A protein surface that mixes hydrocarbon side chains, charges and exposed backbone sets a binder a difficult chemical problem: it must displace water from all three and offer each something in return. The site considered here, on DNA polymerase subunit beta from Cyanobacteriota, spreads such groups over helices, strands and a short loop. The binder is a nanobody of 119 residues.

Target sequence: MTTEISDRTSNESHYRQIYHRLGTTPEQLAQFCQRWQIVELSLFGSILRDDFNMNSDVDLLVTFKPNHSWGLEFIQMREQLSTLFNRPVDLMTRQSIINSPNILRRENILDSAEVIYVQKLEFILSQES

Starting nanobody: QVQLQESGGGLVQAGGSLRLSCAASGSTSGILMMGWYRQAPGKEREFVAAIDLRGVIDYRDSVKGRFTISRDNAKNTVYLQMNSLKPEDTAVYYCAALDRDGDDYYNYWGQGTQVTVSS

Predicted starting complex, target first:
Amino acid sequence: MTTEISDRTSNESHYRQIYHRLGTTPEQLAQFCQRWQIVELSLFGSILRDDFNMNSDVDLLVTFKPNHSWGLEFIQMREQLSTLFNRPVDLMTRQSIINSPNILRRENILDSAEVIYVQKLEFILSQES
Amino acid sequence: QVQLQESGGGLVQAGGSLRLSCAASGSTSGILMMGWYRQAPGKEREFVAAIDLRGVIDYRDSVKGRFTISRDNAKNTVYLQMNSLKPEDTAVYYCAALDRDGDDYYNYWGQGTQVTVSS
């Protein structure tokens, strides 16, 4: 069916454009995420809009594997991502946004966030539901 | 909660083809990834193929070029087209899904479907 082919091609073009804006490759980002035990990484903010430009920050929403707690390493992660994207990075956990008392900000971020990395299935699926 | 239902398994001669289907039902809006594992008697369950919500596909090396995973988002269904089947592909094939609910992540498994490849 042509619909499935069109959807796949459209998705590939969309994510190619996103990675072009980020200035990196899916492989490089995946290596970073694997190193930091990231389950999911999403974009939000201006990078997803037409007003994105050379002065824009990259806004990221991150989730880590269970039983991981990063203290000062969070600063190191942000710095490494800034180097990877050649831009300032604002890095926030999904949990911190879910727990935010600012309902409007919370909804805007969560509803608009675009997933750019998900951990490989073989590393996540280890137990039955 | 997510429920997964596999279909399409069976007996086929070496060199033949089968198409597996896995339909997801329940609270499916949080599914980030779906895929297939397989388990042969006396062996550990092993990864076969997966497709995530972005459309990014991954395969076990031994099935690349022979198996194709695809997705129909309208039906919340993934397919595994299995061509050039070998006796080594004989296994119970399990559908699997990664689901996000809030800030929690859950793994779901189907019941499995038997694939038998005779020489």

Residues are numbered sequentially along each chain, without an antibody numbering scheme. All structures and outcomes are computed, and none has been confirmed by experiment.

At the start, the nanobody's CDR1 lies against target V118, K120 and L121, while CDR2 meets the target strand around I116. CDR3 reaches target E40, T63 and the helix bearing R94, and framework residues cover target L121 and L125.

The first candidate is L32->Y, at a CDR1 leucine that rests on target V118. This substitution is predicted to leave the nanobody binding the target far less tightly. No reliable pose emerges, so the tyrosine's contacts are unknown. Its rigid ring may need more room than the site allows.

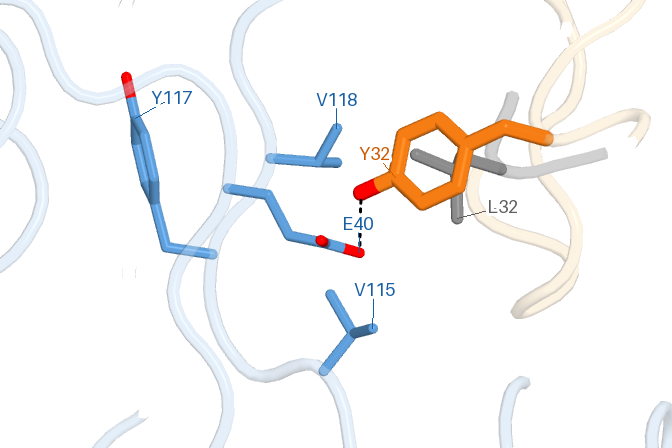
L32->Y near target E40, V115, Y117 and V118, with the old side chain gray, the new one orange and target residues blue. Throughout, dashed lines are the polar contacts of just the one model drawn; a bond that most other predictions lack is treated as absent in the text.

N107->E replaces a CDR3 asparagine that touches target L125. This variant is expected to show binding on par with the starting design, which is retained. The glutamate still meets L125 and also reaches target E128, where repulsion between the carboxylates may cancel any benefit of the added contact.

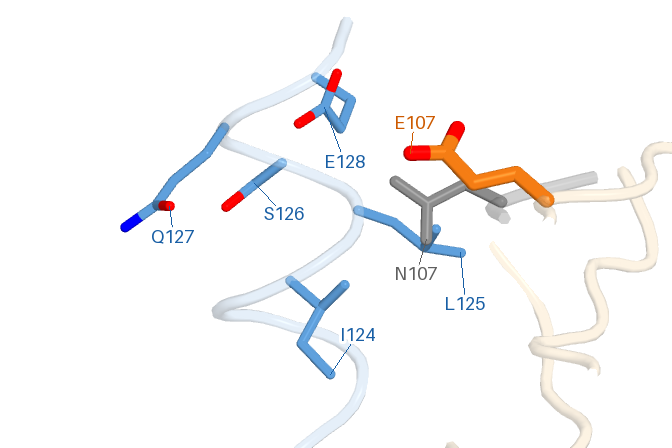
N107->E beside target residues I124 through E128.

M33->Q alters a CDR1 methionine lying against target V118, K120 and L121. What it produces, in the prediction, is tighter binding, and this becomes the best design so far. Glutamine keeps those neighbours and adds hydrogen bonds to the backbone of target Q119 and L121. The likely advantage is that an amide, with much the same reach as methionine, can satisfy backbone groups that a thioether mostly just covers.

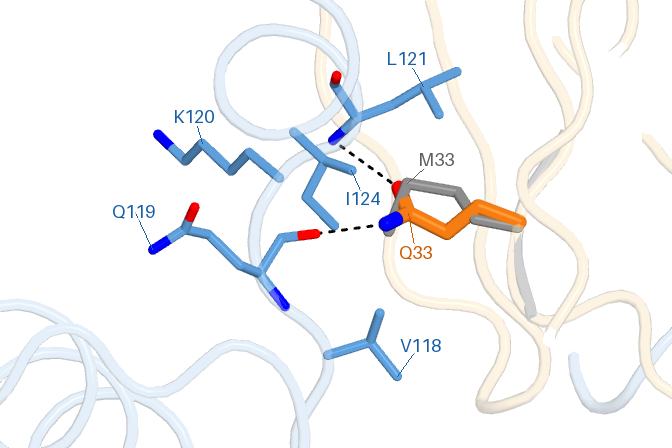
M33->Q with target V118, Q119, K120 and L121.

L32->N + D103->W changes the leucine beside target V118 and a CDR3 aspartate that hydrogen-bonds to target Q95 and touches I98. The modelled interface after these substitutions is plausibly much less stable, and they are set aside. The complex cannot be placed with confidence. Lost hydrophobic contact at position 32 or added bulk at 103 could each be responsible.

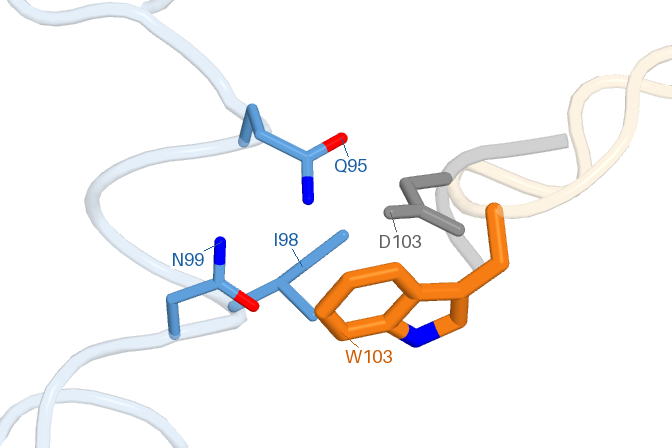
D103->W, laid onto the earlier design's pose, near target Q95, I98 and N99.

Q33->M + D52->N + R54->Y + D58->N combines removal of the backbone-bonding glutamine with changes across CDR2. There, D52 grazes target V118, and D58 touches target K120 near E122. Binder R54 lies over target Y15, I116 and Y117, with hydrogen bonds to N11 and the I116 backbone. If this set is engineered into the nanobody, the target is expected to find it a far looser partner, so it is not kept. With no dependable structure, the loss cannot be apportioned, although methionine has already ranked below glutamine at position 33.

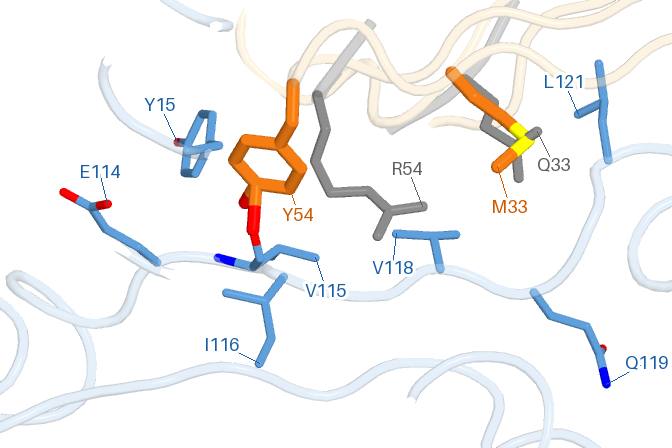
R54->Y and Q33->M with target Y15, I116, Q119 and L121.

L53->V + N107->V places valine at a CDR2 position touching target V115 and at the CDR3 position touching target L125. After these substitutions, the nanobody is predicted to bind more tightly, and both join Q33 in the best design so far. V53 retains the contact with V115, while V107 meets both L121 and L125 on the target helix. Binder Y37 also gains a hydrogen bond to the backbone of target E122. A small hydrocarbon side chain plausibly suits the paired leucines better than an amide does, but neither valine is tested alone.

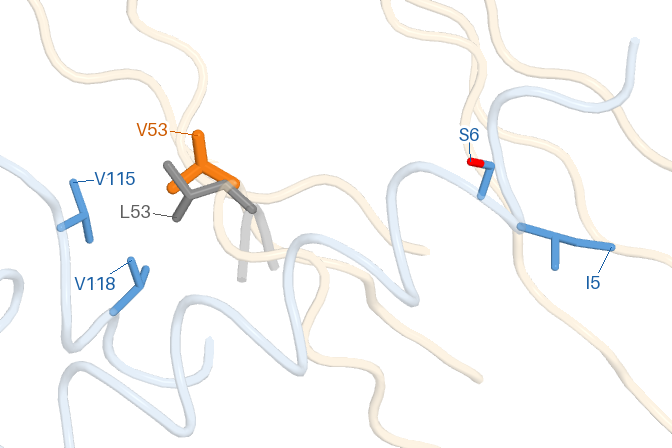
L53->V near target I5, S6, V115 and V118.

D58->F + Y105->R exchanges an aspartate salt-bridged to target K120 and a CDR3 tyrosine that lies on target V39, E40 and T63, hydrogen-bonding to the latter two. As modelled, the pair leaves the nanobody binding less tightly than the best design so far, which stands. F58 touches K120 without compensating its charge. R105 forms a salt bridge with E40 but loses the hydrogen bond to T63. The new ion pair apparently does not repay the polar interactions surrendered at the two positions.

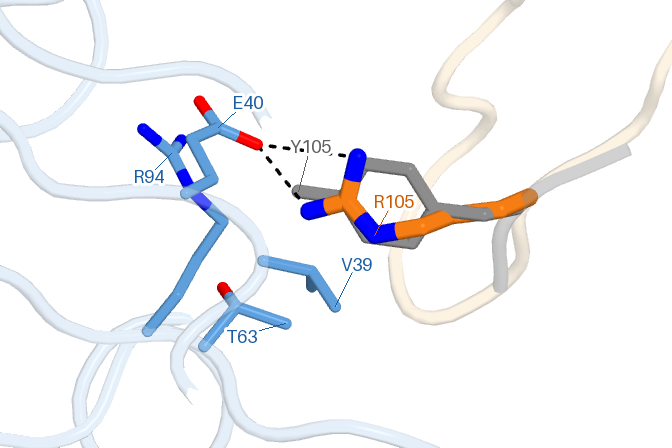
Y105->R with target V39, E40, T63 and R94.

In L32->Y + D103->N, the outgoing leucine now contacts target E40 as well as V118, and the aspartate hydrogen-bonds to target Q95. The variant is expected to show much weaker binding than the best design so far, and it is dropped. Its pose is unresolved. Because Y32 alone fares similarly in the starting design, it may suffice to explain the loss, leaving the effect of N103 unknown.

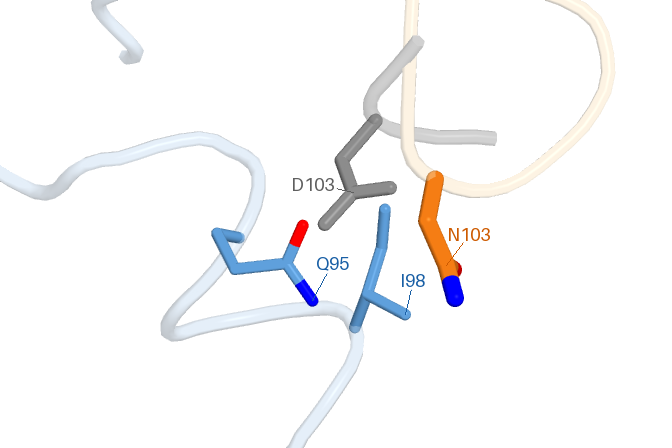
D103->N beside target Q95 and I98.

D52->M + D58->N + R100->K + D103->Y replaces the aspartates beside target V118, K120 and Q95, along with a CDR3 arginine that pairs with target E40 while lying against the like-charged R94. What the combination is predicted to produce is far weaker binding, and the best design so far is unchanged. No trustworthy pose is available to explain this. Lysine preserves the charge at position 100, but the loss of three carboxylates may be costly near target K120 and R94.

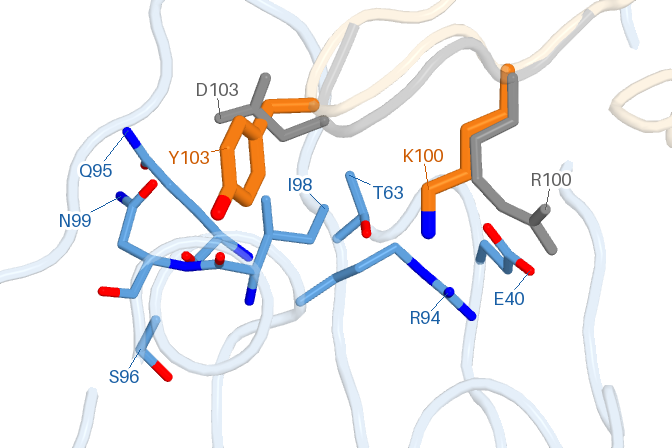
D103->Y and R100->K, laid onto the earlier design's pose, near target E40, R94, Q95 and I98.

L32->F + R54->Y + R100->N + V107->K involves every CDR. The outgoing residues respectively meet target E40 and V118, the Y15 and I116 patch, the E40 charge, and L121 and L125. The resulting interface is computed to be far less stable, and none of these substitutions is carried forward. The geometry is too uncertain to read. Crowding by the rings, a lost salt bridge and a charge placed against leucines are all possible causes.

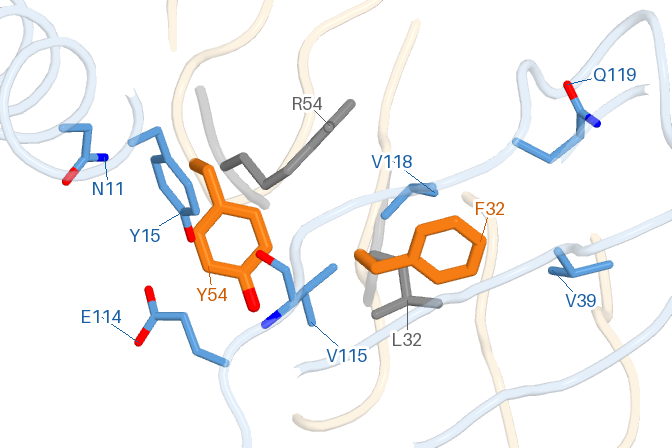
R54->Y and L32->F, laid onto the earlier design's pose, near target N11, Y15, V39 and V118.

R54->I + D101->T + G102->A + D104->E changes the arginine lying over target Y15 and V115 through Y117, together with part of CDR3. Binder G102 only brushes target R94 and I98, and D101 and D104 have no persistent partner. If these substitutions are built in, the target is expected to find the nanobody a tighter partner, and all four enter the best design so far. I54 covers the same patch and hydrogen-bonds through its backbone to target N11, although the bond to I116 is gone. The new CDR3 residues engage the target no more than the old ones, but binder D103 regains contact with target I98. Isoleucine may simply be the better match for a largely nonpolar patch.

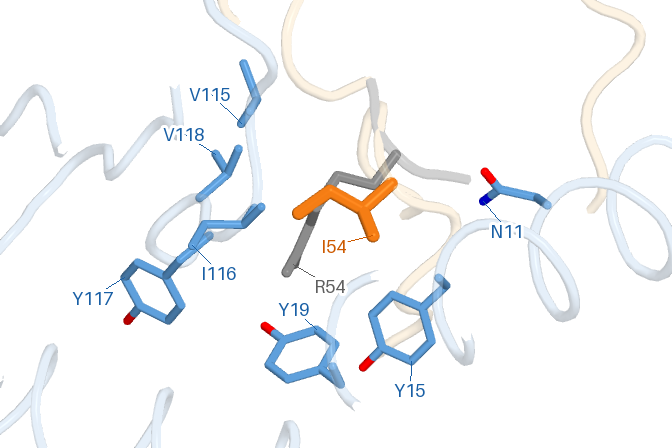
R54->I with target N11, Y15 and V115 through V118.

D52->F puts an aromatic ring where the CDR2 aspartate scarcely reaches target V118. After this substitution, the nanobody is predicted to bind more loosely, so the aspartate stays. The ring does settle against target V118 and K120, but the binder shifts, parting its L32 from target E40 and its I54 from target Y117. The local gain seems to come at the expense of the wider fit.

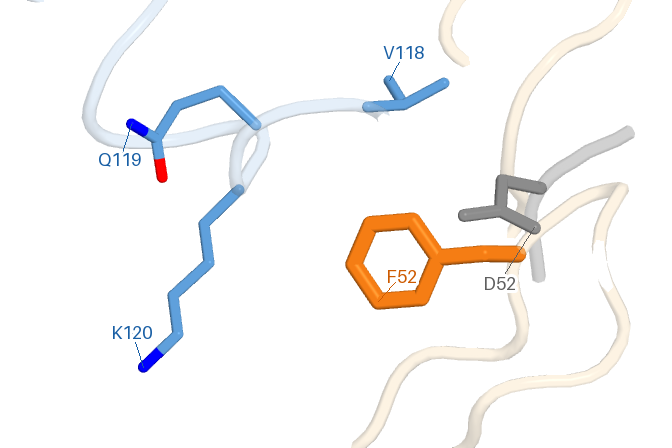
D52->F beside target V118, Q119 and K120.

Q33->L + L98->M replaces the glutamine bonded to the backbone of target Q119 and L121, and a CDR3 leucine resting on target L121 and I124. In the prediction, this leaves the nanobody binding far less tightly, and the pair is not adopted. In a shifted pose, L33 touches L121 without the hydrogen bonds, while M98 keeps I124 and trades L121 for target V39. The result fits a need for the amide at position 33, though the methionine may share responsibility.

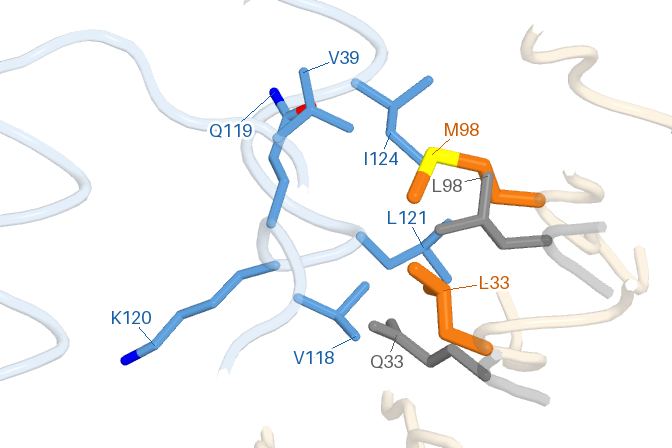
Q33->L and L98->M with target V39, Q119, L121 and I124.

I54->R restores arginine where isoleucine covers target Y15 and V115 through Y117. This variant is expected to show weaker binding than the best design so far, so I54 remains. Arginine meets the same residues and recovers its hydrogen bond to the target I116 backbone, while binder D103 loses touch with target I98. Made alone, this substitution shows that position 54 itself contributes to the predicted preference. Stripping water from a guanidinium group may cost more than the extra bond returns.

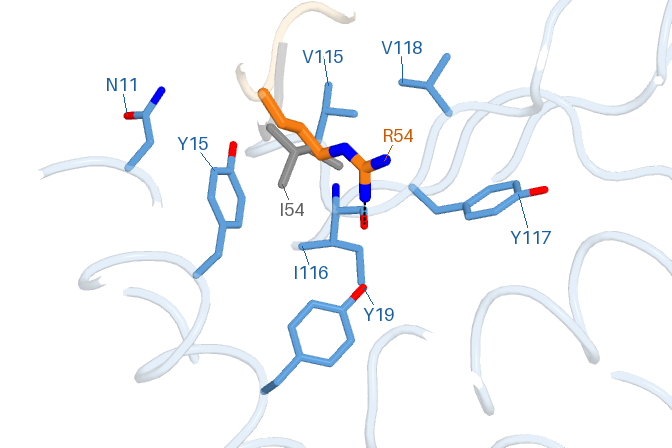
I54->R with target N11, Y15 and V115 through V118.

Q33->Y + V53->F puts rings in place of the glutamine bonded to target Q119 and L121 and the valine beside target V115. What they produce, as modelled, is much weaker binding, and neither is kept. Y33 hydrogen-bonds to the backbone of target K120 instead, and F53 spreads across target Y15, V115, I116 and V118. The nanobody moves, and its Y37 loses the bond to the target E122 backbone. Together, the rings seem to fit only by displacing the rest of the interface.

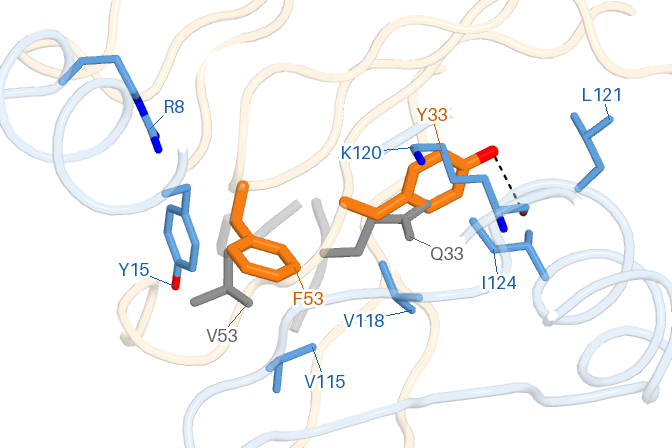
V53->F and Q33->Y with target Y15, V115, V118, K120 and I124.

The best design overall carries M33->Q + L53->V + R54->I + D101->T + G102->A + D104->E + N107->V. Its interface is modelled with confidence, and it is predicted to bind far more tightly than the starting nanobody.

Final sequence: QVQLQESGGGLVQAGGSLRLSCAASGSTSGILQMGWYRQAPGKEREFVAAIDVIGVIDYRDSVKGRFTISRDNAKNTVYLQMNSLKPEDTAVYYCAALDRTADEYYVYWGQGTQVTVSS

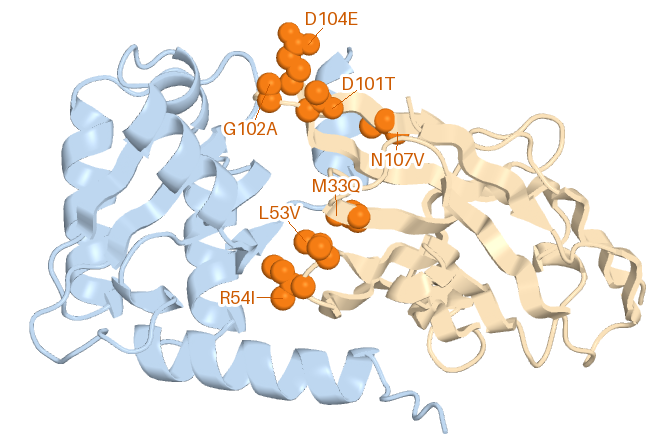
The whole final complex, with the target pale blue, the binder pale orange and side chains that differ from the start as orange spheres.

For this target, the predictions favor aliphatic side chains of modest size around a few well-placed polar groups. The clearest preferences are glutamine at binder position 33, bonding to the backbone of target Q119 and L121, and isoleucine at 54, covering target Y15 and the adjacent strand. Valines at 53 and 107 are favored as a pair, with V107 joining binder Y37, L98 and W109 along the target helix that bears L121, I124 and L125.

The favored design also pairs binder D58 with target K120, R100 with target E40, Y105 with target E40 and T63, and D103 with target Q95, although these positions are varied only in combinations. Leucine is best retained at position 32. The predictions discourage aromatic rings at binder positions 32 and 52 and, less conclusively, at 33, 53 and 54. They give little reason to add a contact if it brings like charges together or pushes the nanobody out of its pose.